Designing an antibody against a bacterial nucleotidyltransferase domain

The surface covered by the antibody joined the target's N-terminal residues, one face of a nearby helix and the C-terminal strand, and was largely hydrophobic with charges around its rim. The target was a bacterial polymerase beta nucleotidyltransferase domain-containing protein, and the binder an antibody Fv. All structures and binding outcomes were inferred by computation, and none was measured.

Target sequence: MILITKELPDEFKDDIIEAIKILNNAGCKEVYIFGSLVRGNYNEFSDIDIAVRGLSKKIFFEIGGKLLMNLKHKFDLVELEEGNSFSEFIEENEVFIRVA

Starting design: VH: EVKLHQSGAELVNPGASVKISCKAPGYTIRNDYMEWVKQRPGHGLEWIGEILPVLGKTNYNEKFKDKATFTADTSSNTAYMQLSSLTSDDSAVYYCAKANFNYWGQGTTVTVSS VL: DIELTQSPSSMYASLGERVTITCKASQDVYFFVNWFQQKPGKSPKTLIYHSDQLQDGVPSRFSGSGSGQDYSLIISSLEFEDMGIYYCLQNYDTPVTFGGGTKLELK

Structure prediction before any mutation:
């Protein structure tokens, strides 16, 4: 699972581990990483782009707040939902990798 | 529920090769590692390695780097493991697994004739 | 390589008994531990992933706990269908490694 994160600086790796913990405890079914961290064209200022399935809409902002409080890097949190045009765009145009 | 479907049992001669397939109906393989595992009586379970289909990125257990080759075809949603230069030590049940080992294939028995 | 030491290697237990199986890692694996069951002639069936997450379709009598290097699988009340071999694995770092297994038999 964590093969792609082994090559990252500890700060990115630690943040991905923390994000997975928060999202698992929130009942999230699937967690993916995408963007520059997956493509390998990141730098120290890069965001951690996170895509999820099975995160309740009721707690989405609460979980975003937990991530904001606990991660060192900036992040984006995106819900992948069937029939959502933004989700479909990400799935068609991004490389994303399941991490949980 | 996601189920992984592997190709059927193989009976092969020493020195031959086999190619085991693993298909995941209802679960895209593109964005997740496909894991491969060997099981023999008396040797427990051994991780052979993994492939990330979208990037073609592989990671092999050092023990198996000269034995196993992983490929994947995202258009058919199928991953493959080829085992080469077969010997009796390669007789085993081989599993694929996905989603952090949450889903396992039914296993493919490879028997190398003596 | 991360070594997993699983205990006990085998055990007998009675129906309704609480069963605990342990898995100790040679280093911190940050909750990336799975537990799976294997019955004779069958493929593995995952019970618990990421240390304490119950896999869909697995009875709630199964639970997991642990952090760092120490992890446990718990069966709160043993049932007849729970016979088999139980394994831990870690998927924190490559190579992925497995515990030696725990054979669970009814008294």
């Amino acid at each position: 699972m964590i093969l792609i994160t082994k090559e990252l600086p500890d700060e990115f790796k630690d943040d991905i581990i923390e994000a997975i913990k928060i999202l698992n405890n929130a009942g999230c079914k699937e967690v993916y990483i995408f963007g520059s961290l997956v493509r390998g064209n990141y730098n120290e200022f890069s965001d951690i782009d996170i895509a999820v399935r099975g995160l309740s809409k009721k707690i989405f902002f609460e979980i975003g707040g937990k991530l904001l409080m606990n991660l060192k890097h900036k992040f984006d949190l995106v819900e992948l939902e069937e029939g959502n045009s933004f989700s479909e765009f990400i799935e068609e145009n991004e490389v994303f990798i399941r991490v949980a | 529920e996601v189920k992984l479907h592997q190709s059927g049992a193989e009976l092969v001669n020493p020195g031959a090769s086999v190619k085991i397939s693993c298909k995941a109906p209802g679960y895209t393989i593109r964005n997740d590692y496909m894991e491969w595992v060997k099981q023999r009586p008396g040797h427990g379970l051994e991780w052979i390695g993994e492939i990330l289909p979208v990037l073609g990125k592989t990671n092999y257990n050092e023990k198996f780097k000269d034995k196993a080759t992983f490929t994947a075809d995202t258009s058919s949603n199928t991953a493959y493991m080829q085992l080469s230069s077969l010997t009796s030590d390669d007789s085993a049940v081989y599993y694929c697994a996905k989603a952090n080992f949450n889903y396992w294939g039914q296993g493919t028995t490879v028997t190398v004739s003596s | 390589d991360i070594e997993l030491t699983q205990s006990p290697s085998s055990m007998y237990a009675s129906l309704g008994e609480r069963v605990t199986i342990t898995c100790k890692a040679s280093q911190d694996v940050y909750f990336f531990v799975n537990w799976f069951q294997q019955k004779p002639g069958k493929s593995p069936k995952t019970l618990i992933y990421h240390s304490d997450q119950l896999q869909d379709g697995v009875p709630s009598r199964f639970s997991g706990s642990g952090s760092g290097q120490d992890y446990s699988l718990i069966i709160s009340s043993l049932e007849f269908e729970d016979m088999g071999i139980y394994y831990c694995l870690q998927n924190y770092d490559t190579p992925v490694t497995f515990g030696g297994g725990t054979k669970l038999e009814l008294k």

Numbering is sequential along each chain and follows no antibody scheme. Residues marked heavy or light belong to the binder, and all others to the target. Each step was built on and compared with the incumbent, the best design so far.

The first step changed heavy tyrosine 33 to leucine and light phenylalanine 31 to valine. The tyrosine had rested on Leu3, and the phenylalanine on Ile17, Ile20 and Lys21 of the helix. Predicted binding weakened greatly, and no reliable pose emerged. Valine may have been too short to cover the helix, although either substitution could have been responsible.

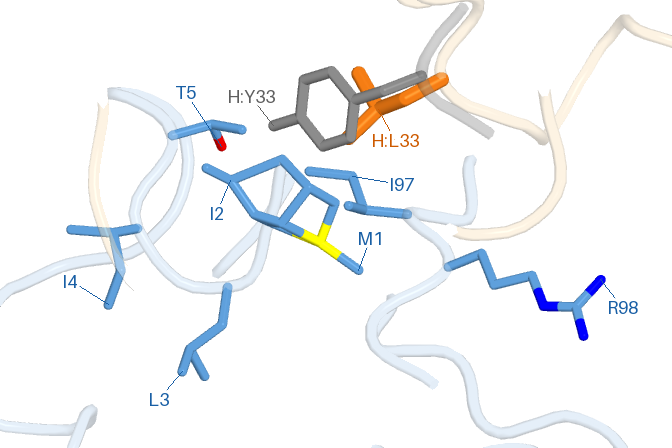
Heavy tyrosine 33 to leucine near Leu3 and Ile97, with the old side chain gray, the new one orange and target residues blue. In every panel, a dashed line is a polar contact in that particular model; a bond that most other predictions lack is treated as absent in the text.

Next came light phenylalanine 32 to asparagine and light aspartate 56 to asparagine, replacing a ring against Met1, Ile2, Ile17 and Ile20 and a salt bridge to Lys29. The variant fell far behind in the prediction and could not be placed with confidence. A small amide probably suited that hydrophobic patch poorly, and the charge pair was also forfeited.

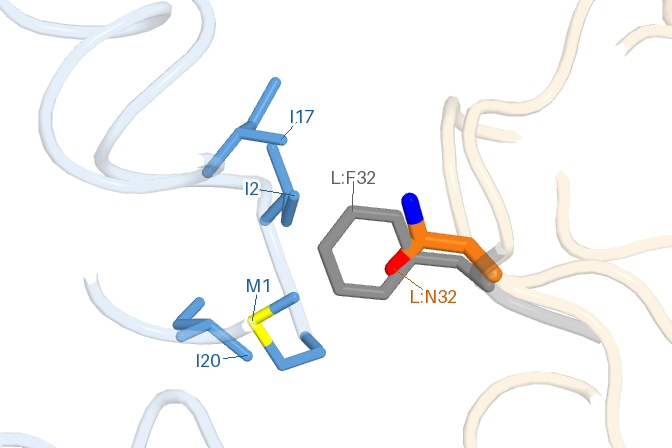
Light phenylalanine 32 to asparagine beside Met1, Ile2, Ile17 and Ile20.

The third step combined heavy aspartate 32 to asparagine with heavy asparagine 100 to isoleucine. The aspartate had lain against Arg98, while the asparagine grazed Met1. This pair came out ahead in the prediction and was carried forward. Heavy Ile100 packed against Ala100, whereas heavy Asn32 only brushed Arg98. Added nonpolar contact plausibly helped, though the substitutions were not separated.

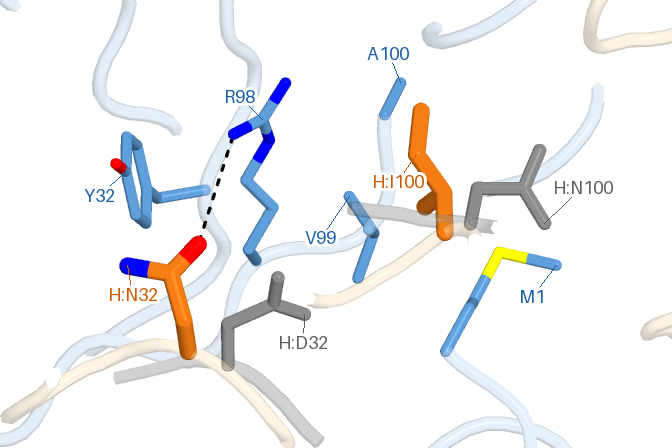
Heavy asparagine 100 to isoleucine and heavy aspartate 32 to asparagine near Arg98, Val99 and Ala100.

Heavy isoleucine 100 to proline was then tried with light tyrosine 30 to leucine, phenylalanine 32 to proline and tyrosine 92 to histidine. These had touched, respectively, Ala100, Ile17, the patch of Met1, Ile17 and Ile20, and marginally Ile2, Thr5 and Ile17. The set was predicted to weaken binding severely, leaving no dependable pose. Proline restricts the backbone and may have distorted both loops.

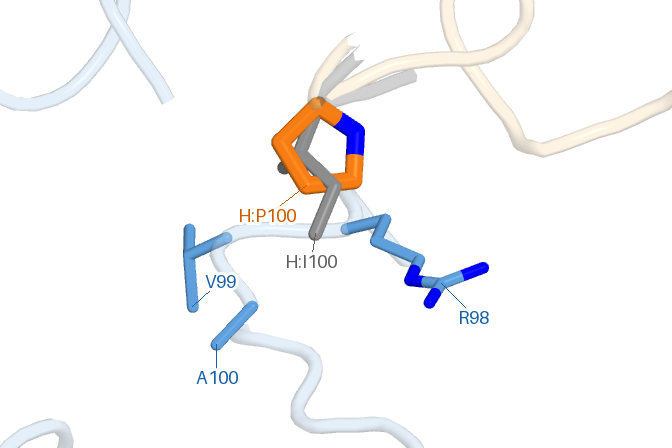
Heavy isoleucine 100 to proline beside Arg98, Val99 and Ala100.

The fifth step changed light phenylalanine 32 to isoleucine, glutamine 53 to leucine, tyrosine 92 to valine and aspartate 93 to leucine. Besides the aromatic contacts just described, it concerned the glutamine's packing on Asn24 and the aspartate's salt bridge to Lys6. The prediction put it far behind. Light Leu53 retained Asn24, light Val92 reached Ile4 and light Leu93 met Leu3, but light Ile32 found no stable partner. Extra hydrophobicity apparently could not replace the ring and the salt bridge.

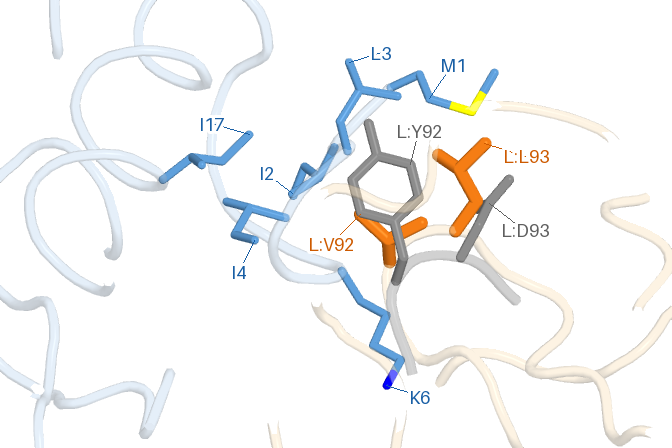
Light tyrosine 92 to valine and light aspartate 93 to leucine near Leu3, Ile4 and Lys6.

The sixth step made heavy asparagine 31 to aspartate, tyrosine 33 to isoleucine, alanine 99 to aspartate and asparagine 102 to leucine. Heavy Asn31 had hydrogen-bonded to the backbone of Phe96 and Arg98, heavy Tyr33 had covered Leu3 and Ile97, and the others had skimmed Arg98. Predicted binding strengthened, and this became the incumbent. Heavy Asp99 formed a salt bridge with Arg98, heavy Ile33 packed on Ile4, and heavy Asn32 bonded to the Arg98 backbone as heavy Asp31 lost contact. Pairing the arginine's charge was a likely, though unisolated, contribution.

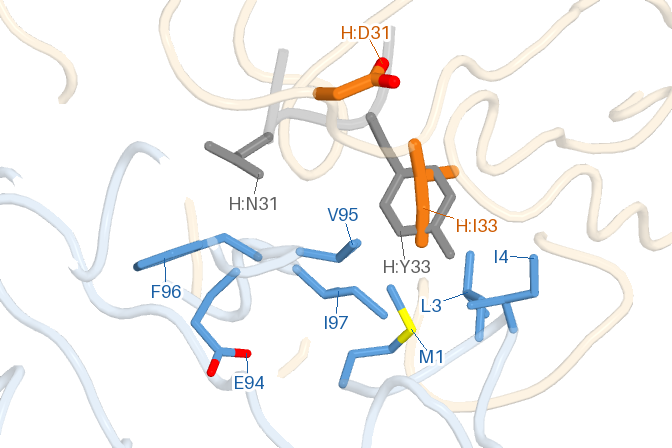
Heavy asparagine 31 to aspartate and heavy tyrosine 33 to isoleucine near Ile4, Phe96 and Ile97.

Light phenylalanine 32 to tyrosine followed, with light aspartate 56 to isoleucine and tyrosine 92 to phenylalanine. The first still covered its hydrophobic patch, while the others lay loosely by Lys29 and by Met1 and Ile17. The variant trailed by a wide margin in the prediction, without a credible pose. Even an added hydroxyl may have been unwelcome in the patch, though its effect was not isolated.

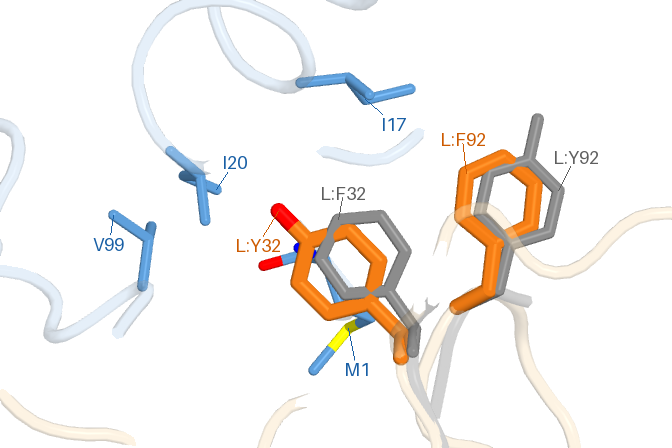
Light phenylalanine 32 to tyrosine and light tyrosine 92 to phenylalanine near Met1, Ile17 and Ile20.

The eighth step joined heavy aspartate 99 to asparagine, heavy leucine 102 to methionine and light threonine 94 to isoleucine. The heavy residues had bridged to and grazed Arg98, respectively; the threonine had touched Leu3 and hydrogen-bonded to Lys6. Binding was predicted to weaken. Both new heavy residues packed on Arg98, and light Ile94 on Ile2 and Lys6, but the salt bridge and the heavy Asn32 backbone bond disappeared. Packing seemed a poor substitute for those interactions.

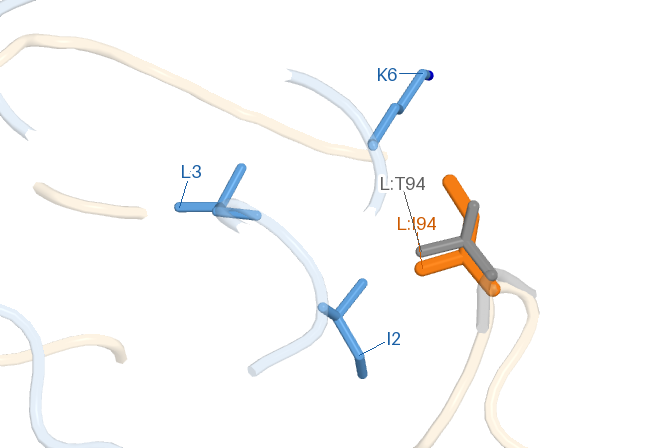
Light threonine 94 to isoleucine beside Ile2, Leu3 and Lys6.

Heavy isoleucine 33 to methionine, glutamate 35 to lysine and leucine 55 to isoleucine altered residues lying on Ile4, near Leu3, and across Val38 and Val95, respectively. This variant came out behind in the prediction. The pose shifted, heavy Met33 and Lys35 made no lasting contact, and heavy Ile55 kept only Val95. Reduced hydrophobic coverage was a plausible cause.

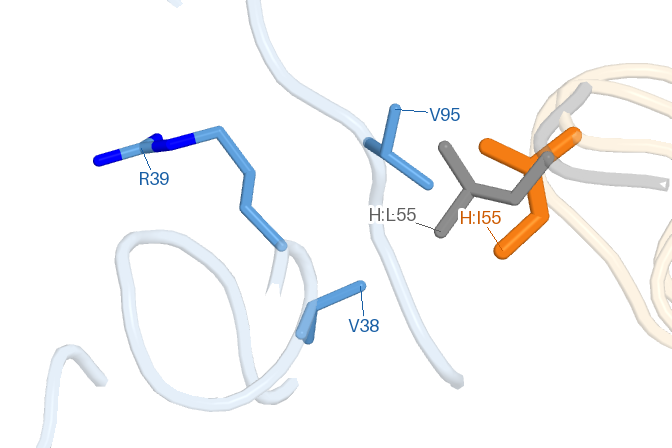
Heavy leucine 55 to isoleucine near Val38, Arg39 and Val95.

The tenth step paired light glutamine 55 to asparagine, at a position without steady contact, with light threonine 94 to serine, beside Leu3 and Lys6. Predicted binding was essentially unchanged, and the incumbent stayed. The serine merely brushed Ile2, but heavy Asn59 bonded to Lys6 and heavy Glu50 to the Leu3 backbone, perhaps compensating.

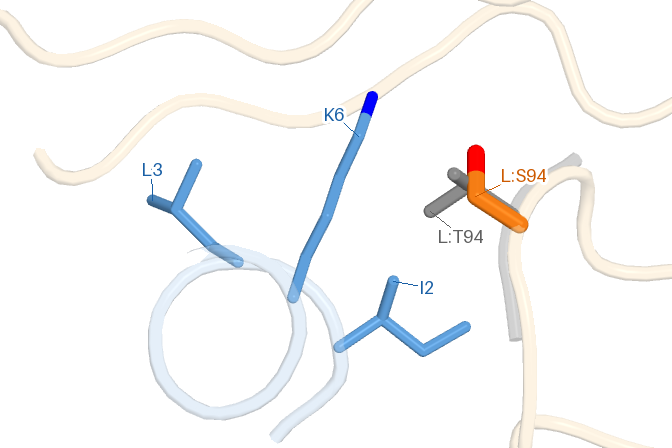
Light threonine 94 to serine beside Ile2, Leu3 and Lys6.

Light threonine 94 to serine recurred with heavy arginine 30 to glycine, leucine 52 to methionine and leucine 102 to tyrosine. These heavy residues had grazed Glu91, packed on Ile97 and grazed Arg98, respectively. The combination was predicted to weaken binding. Although heavy Met52 extended to Leu3 and Val38 and heavy Tyr102 settled on Arg98, heavy Asn32 lost its hold on the strand, which may have outweighed these gains.

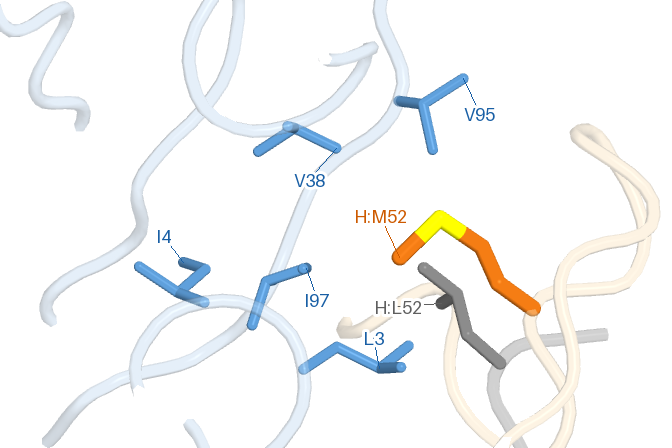
Heavy leucine 52 to methionine among Leu3, Val38 and Ile97.

The twelfth step introduced heavy asparagine 32 to glutamate with light phenylalanine 31 to tyrosine, histidine 50 to glutamine and tyrosine 92 to phenylalanine. The asparagine had held Ile97 and Arg98, the phenylalanine the helix, and the histidine Asn24 and Ala100; the tyrosine had skimmed Met1 and Ile17. Predicted binding dropped sharply. In a shifted pose, heavy Glu32 lost contact, light Tyr31 kept only Lys21, and light Gln50 lacked the hydrogen bond to Asn24. The hold on both helix and strand appeared to have loosened.

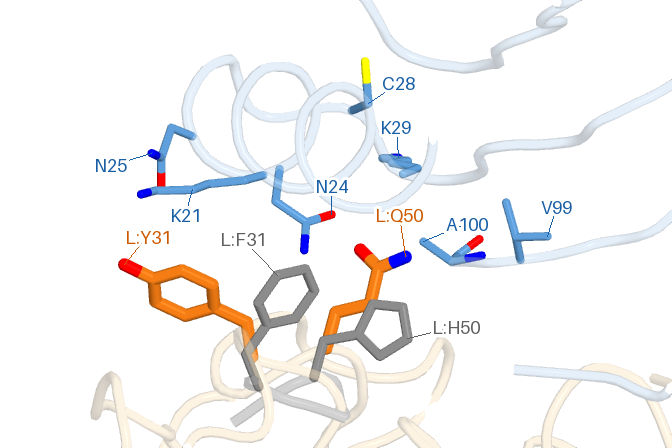
Light histidine 50 to glutamine and light phenylalanine 31 to tyrosine near Lys21, Asn24 and Ala100.

Heavy lysine 57 to alanine was then combined with light phenylalanine 32 to valine and glutamine 53 to leucine. The old residues had brushed Ile4, covered the Met1 patch and touched Asn24, respectively. The result lay far behind in the prediction, with no trustworthy pose. Suspicion again fell on the missing ring.

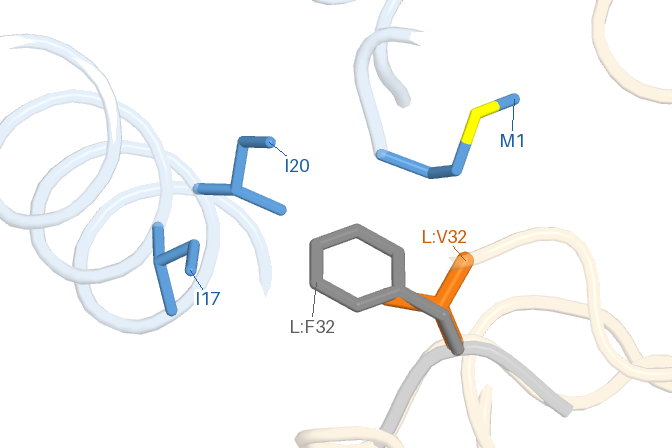
Light phenylalanine 32 to valine beside Met1, Ile17 and Ile20.

The fourteenth step made heavy asparagine 32 to aspartate, leucine 52 to methionine and aspartate 99 to glutamate, all at residues contacting Ile97 or Arg98. It was predicted to weaken binding greatly, and no pose was convincing. Since the starting design had accommodated heavy Asp32, crowding of acids around Arg98 or the glutamate's extra length were possible explanations.

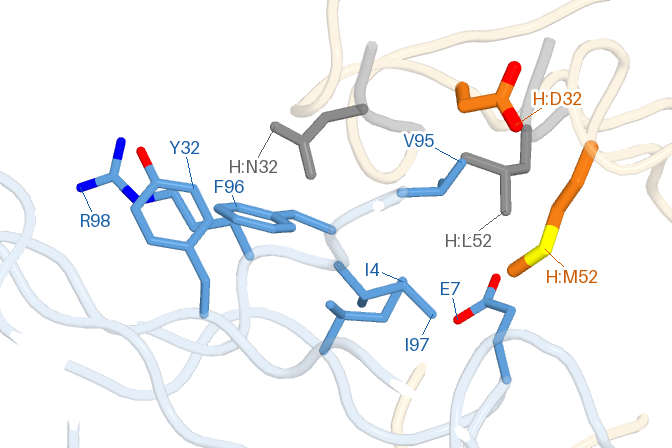
Heavy leucine 52 to methionine and heavy asparagine 32 to aspartate near Ile97 and Arg98.

Heavy isoleucine 33 to valine accompanied light phenylalanine 31 to valine, phenylalanine 32 to tyrosine and tyrosine 49 to arginine. The originals had contacted Ile4, the helix, the Met1 patch and, faintly, Lys29. This design came out far behind in the prediction. It docked differently, with heavy Val33 at Glu62 and light Tyr32 around Ala26 and Ser56, suggesting that the original site had lost its anchors.

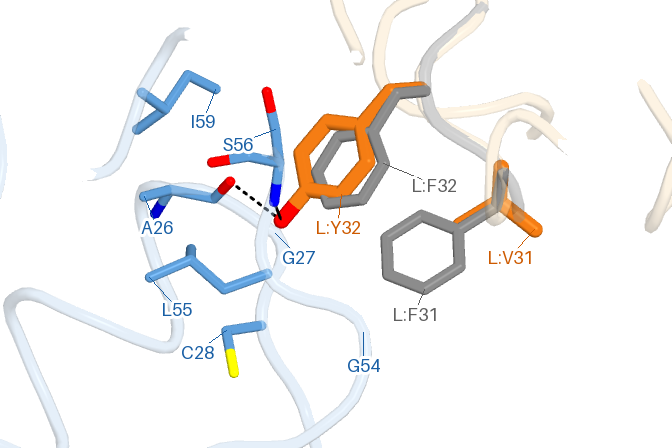
Light phenylalanine 32 to tyrosine and light phenylalanine 31 to valine, shown with Ala26, Ser56 and Ile59.

The sixteenth step changed heavy valine 54 to lysine, where the valine lay on Val95, and the non-contacting light glutamine 55 to asparagine. It drew level in the prediction and was not retained. The lysine still packed on Val95, presumably through its aliphatic stem, and in a shifted pose heavy Asp31 took over the Arg98 backbone bond from heavy Asn32.

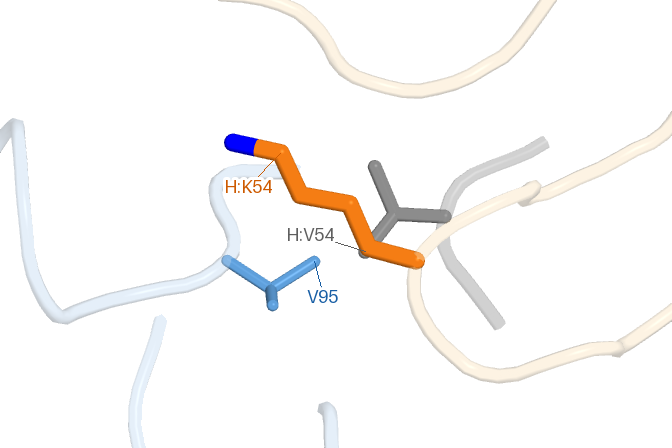
Heavy valine 54 to lysine beside Val95.

Heavy valine 54 to lysine was tried again with light tyrosine 30 to lysine and asparagine 91 to aspartate. The tyrosine by then had no steady partner, and the asparagine rested on Leu3. The variant moved ahead in the prediction and became the incumbent. Light Asp91 hydrogen-bonded to the Met1 backbone, heavy Arg30 gained a salt bridge to Glu30, and light Lys30 remained free. Because heavy Lys54 had shown no benefit earlier, the aspartate was a plausible contributor, perhaps attracted to the target's amino terminus.

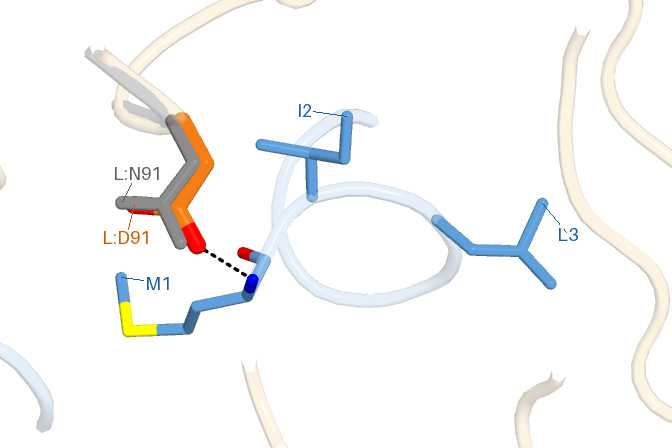
Light asparagine 91 to aspartate beside Met1, Ile2 and Leu3.

The eighteenth step combined heavy arginine 30 to lysine, isoleucine 33 to alanine and leucine 102 to aspartate with light aspartate 91 to leucine. The arginine had bridged Glu30 and Glu91, the isoleucine had covered Leu3 and Ile97, the leucine had grazed Arg98, and the aspartate had bonded to Met1. Predicted binding fell steeply. The pose shifted, heavy Lys30 lost contact and heavy Ala33 scarcely reached Met1. A salt bridge from heavy Asp102 to Arg98 and packing of light Leu91 on Ile2 apparently could not compensate.

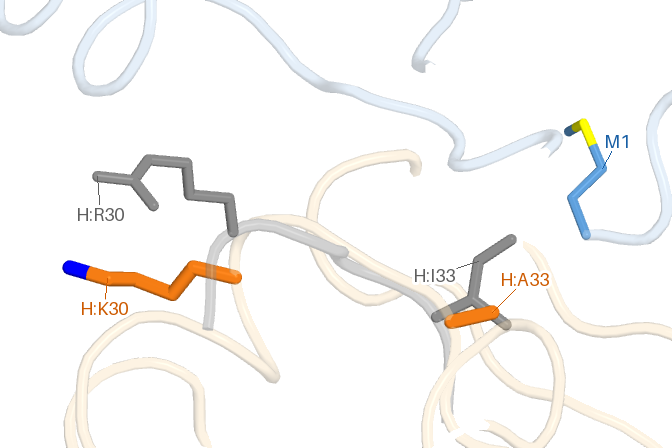
Heavy arginine 30 to lysine and heavy isoleucine 33 to alanine, shown with Met1.

The best design overall was that of the seventeenth step, which also carried the substitutions of the third and sixth. It had a confidently modelled interface and stood far ahead of the start in the prediction.

Final design: VH: EVKLHQSGAELVNPGASVKISCKAPGYTIRDNIMEWVKQRPGHGLEWIGEILPKLGKTNYNEKFKDKATFTADTSSNTAYMQLSSLTSDDSAVYYCAKDIFLYWGQGTTVTVSS VL: DIELTQSPSSMYASLGERVTITCKASQDVKFFVNWFQQKPGKSPKTLIYHSDQLQDGVPSRFSGSGSGQDYSLIISSLEFEDMGIYYCLQDYDTPVTFGGGTKLELK

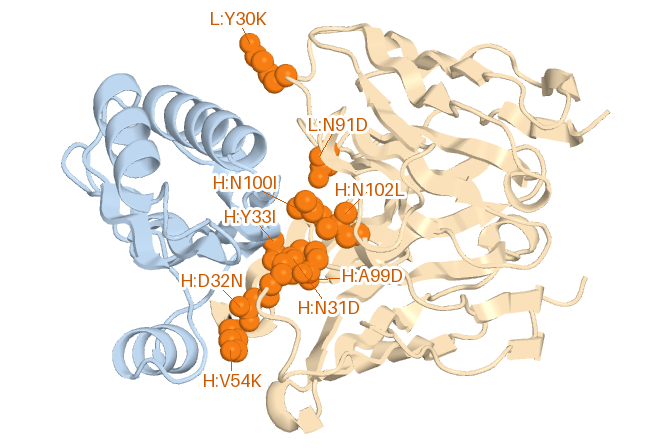
The final complex, with the target pale blue, the binder pale orange and side chains differing from the start as orange spheres.

Taken together, the predictions favored phenylalanines at light 31 and 32 over Met1, Ile17, Ile20 and Lys21, and aliphatic side chains at heavy 33, 52, 55 and 100 against Leu3, Ile4, Val38, Val95, Ile97, Val99 and Ala100. Around this core they favored heavy Asp99 paired with Arg98, heavy Arg30 with Glu30 and Glu91, light Asp91 at the Met1 backbone, light His50 at Asn24, and short polar residues at heavy 31 and 32 along the C-terminal backbone. Heavy 54 and light 55 and 94 tolerated some change. Although no substitution was tested alone, the predictions argued against replacing either phenylalanine, even with tyrosine, introducing prolines into the contact loops, or trading established salt bridges and backbone hydrogen bonds for nonpolar bulk.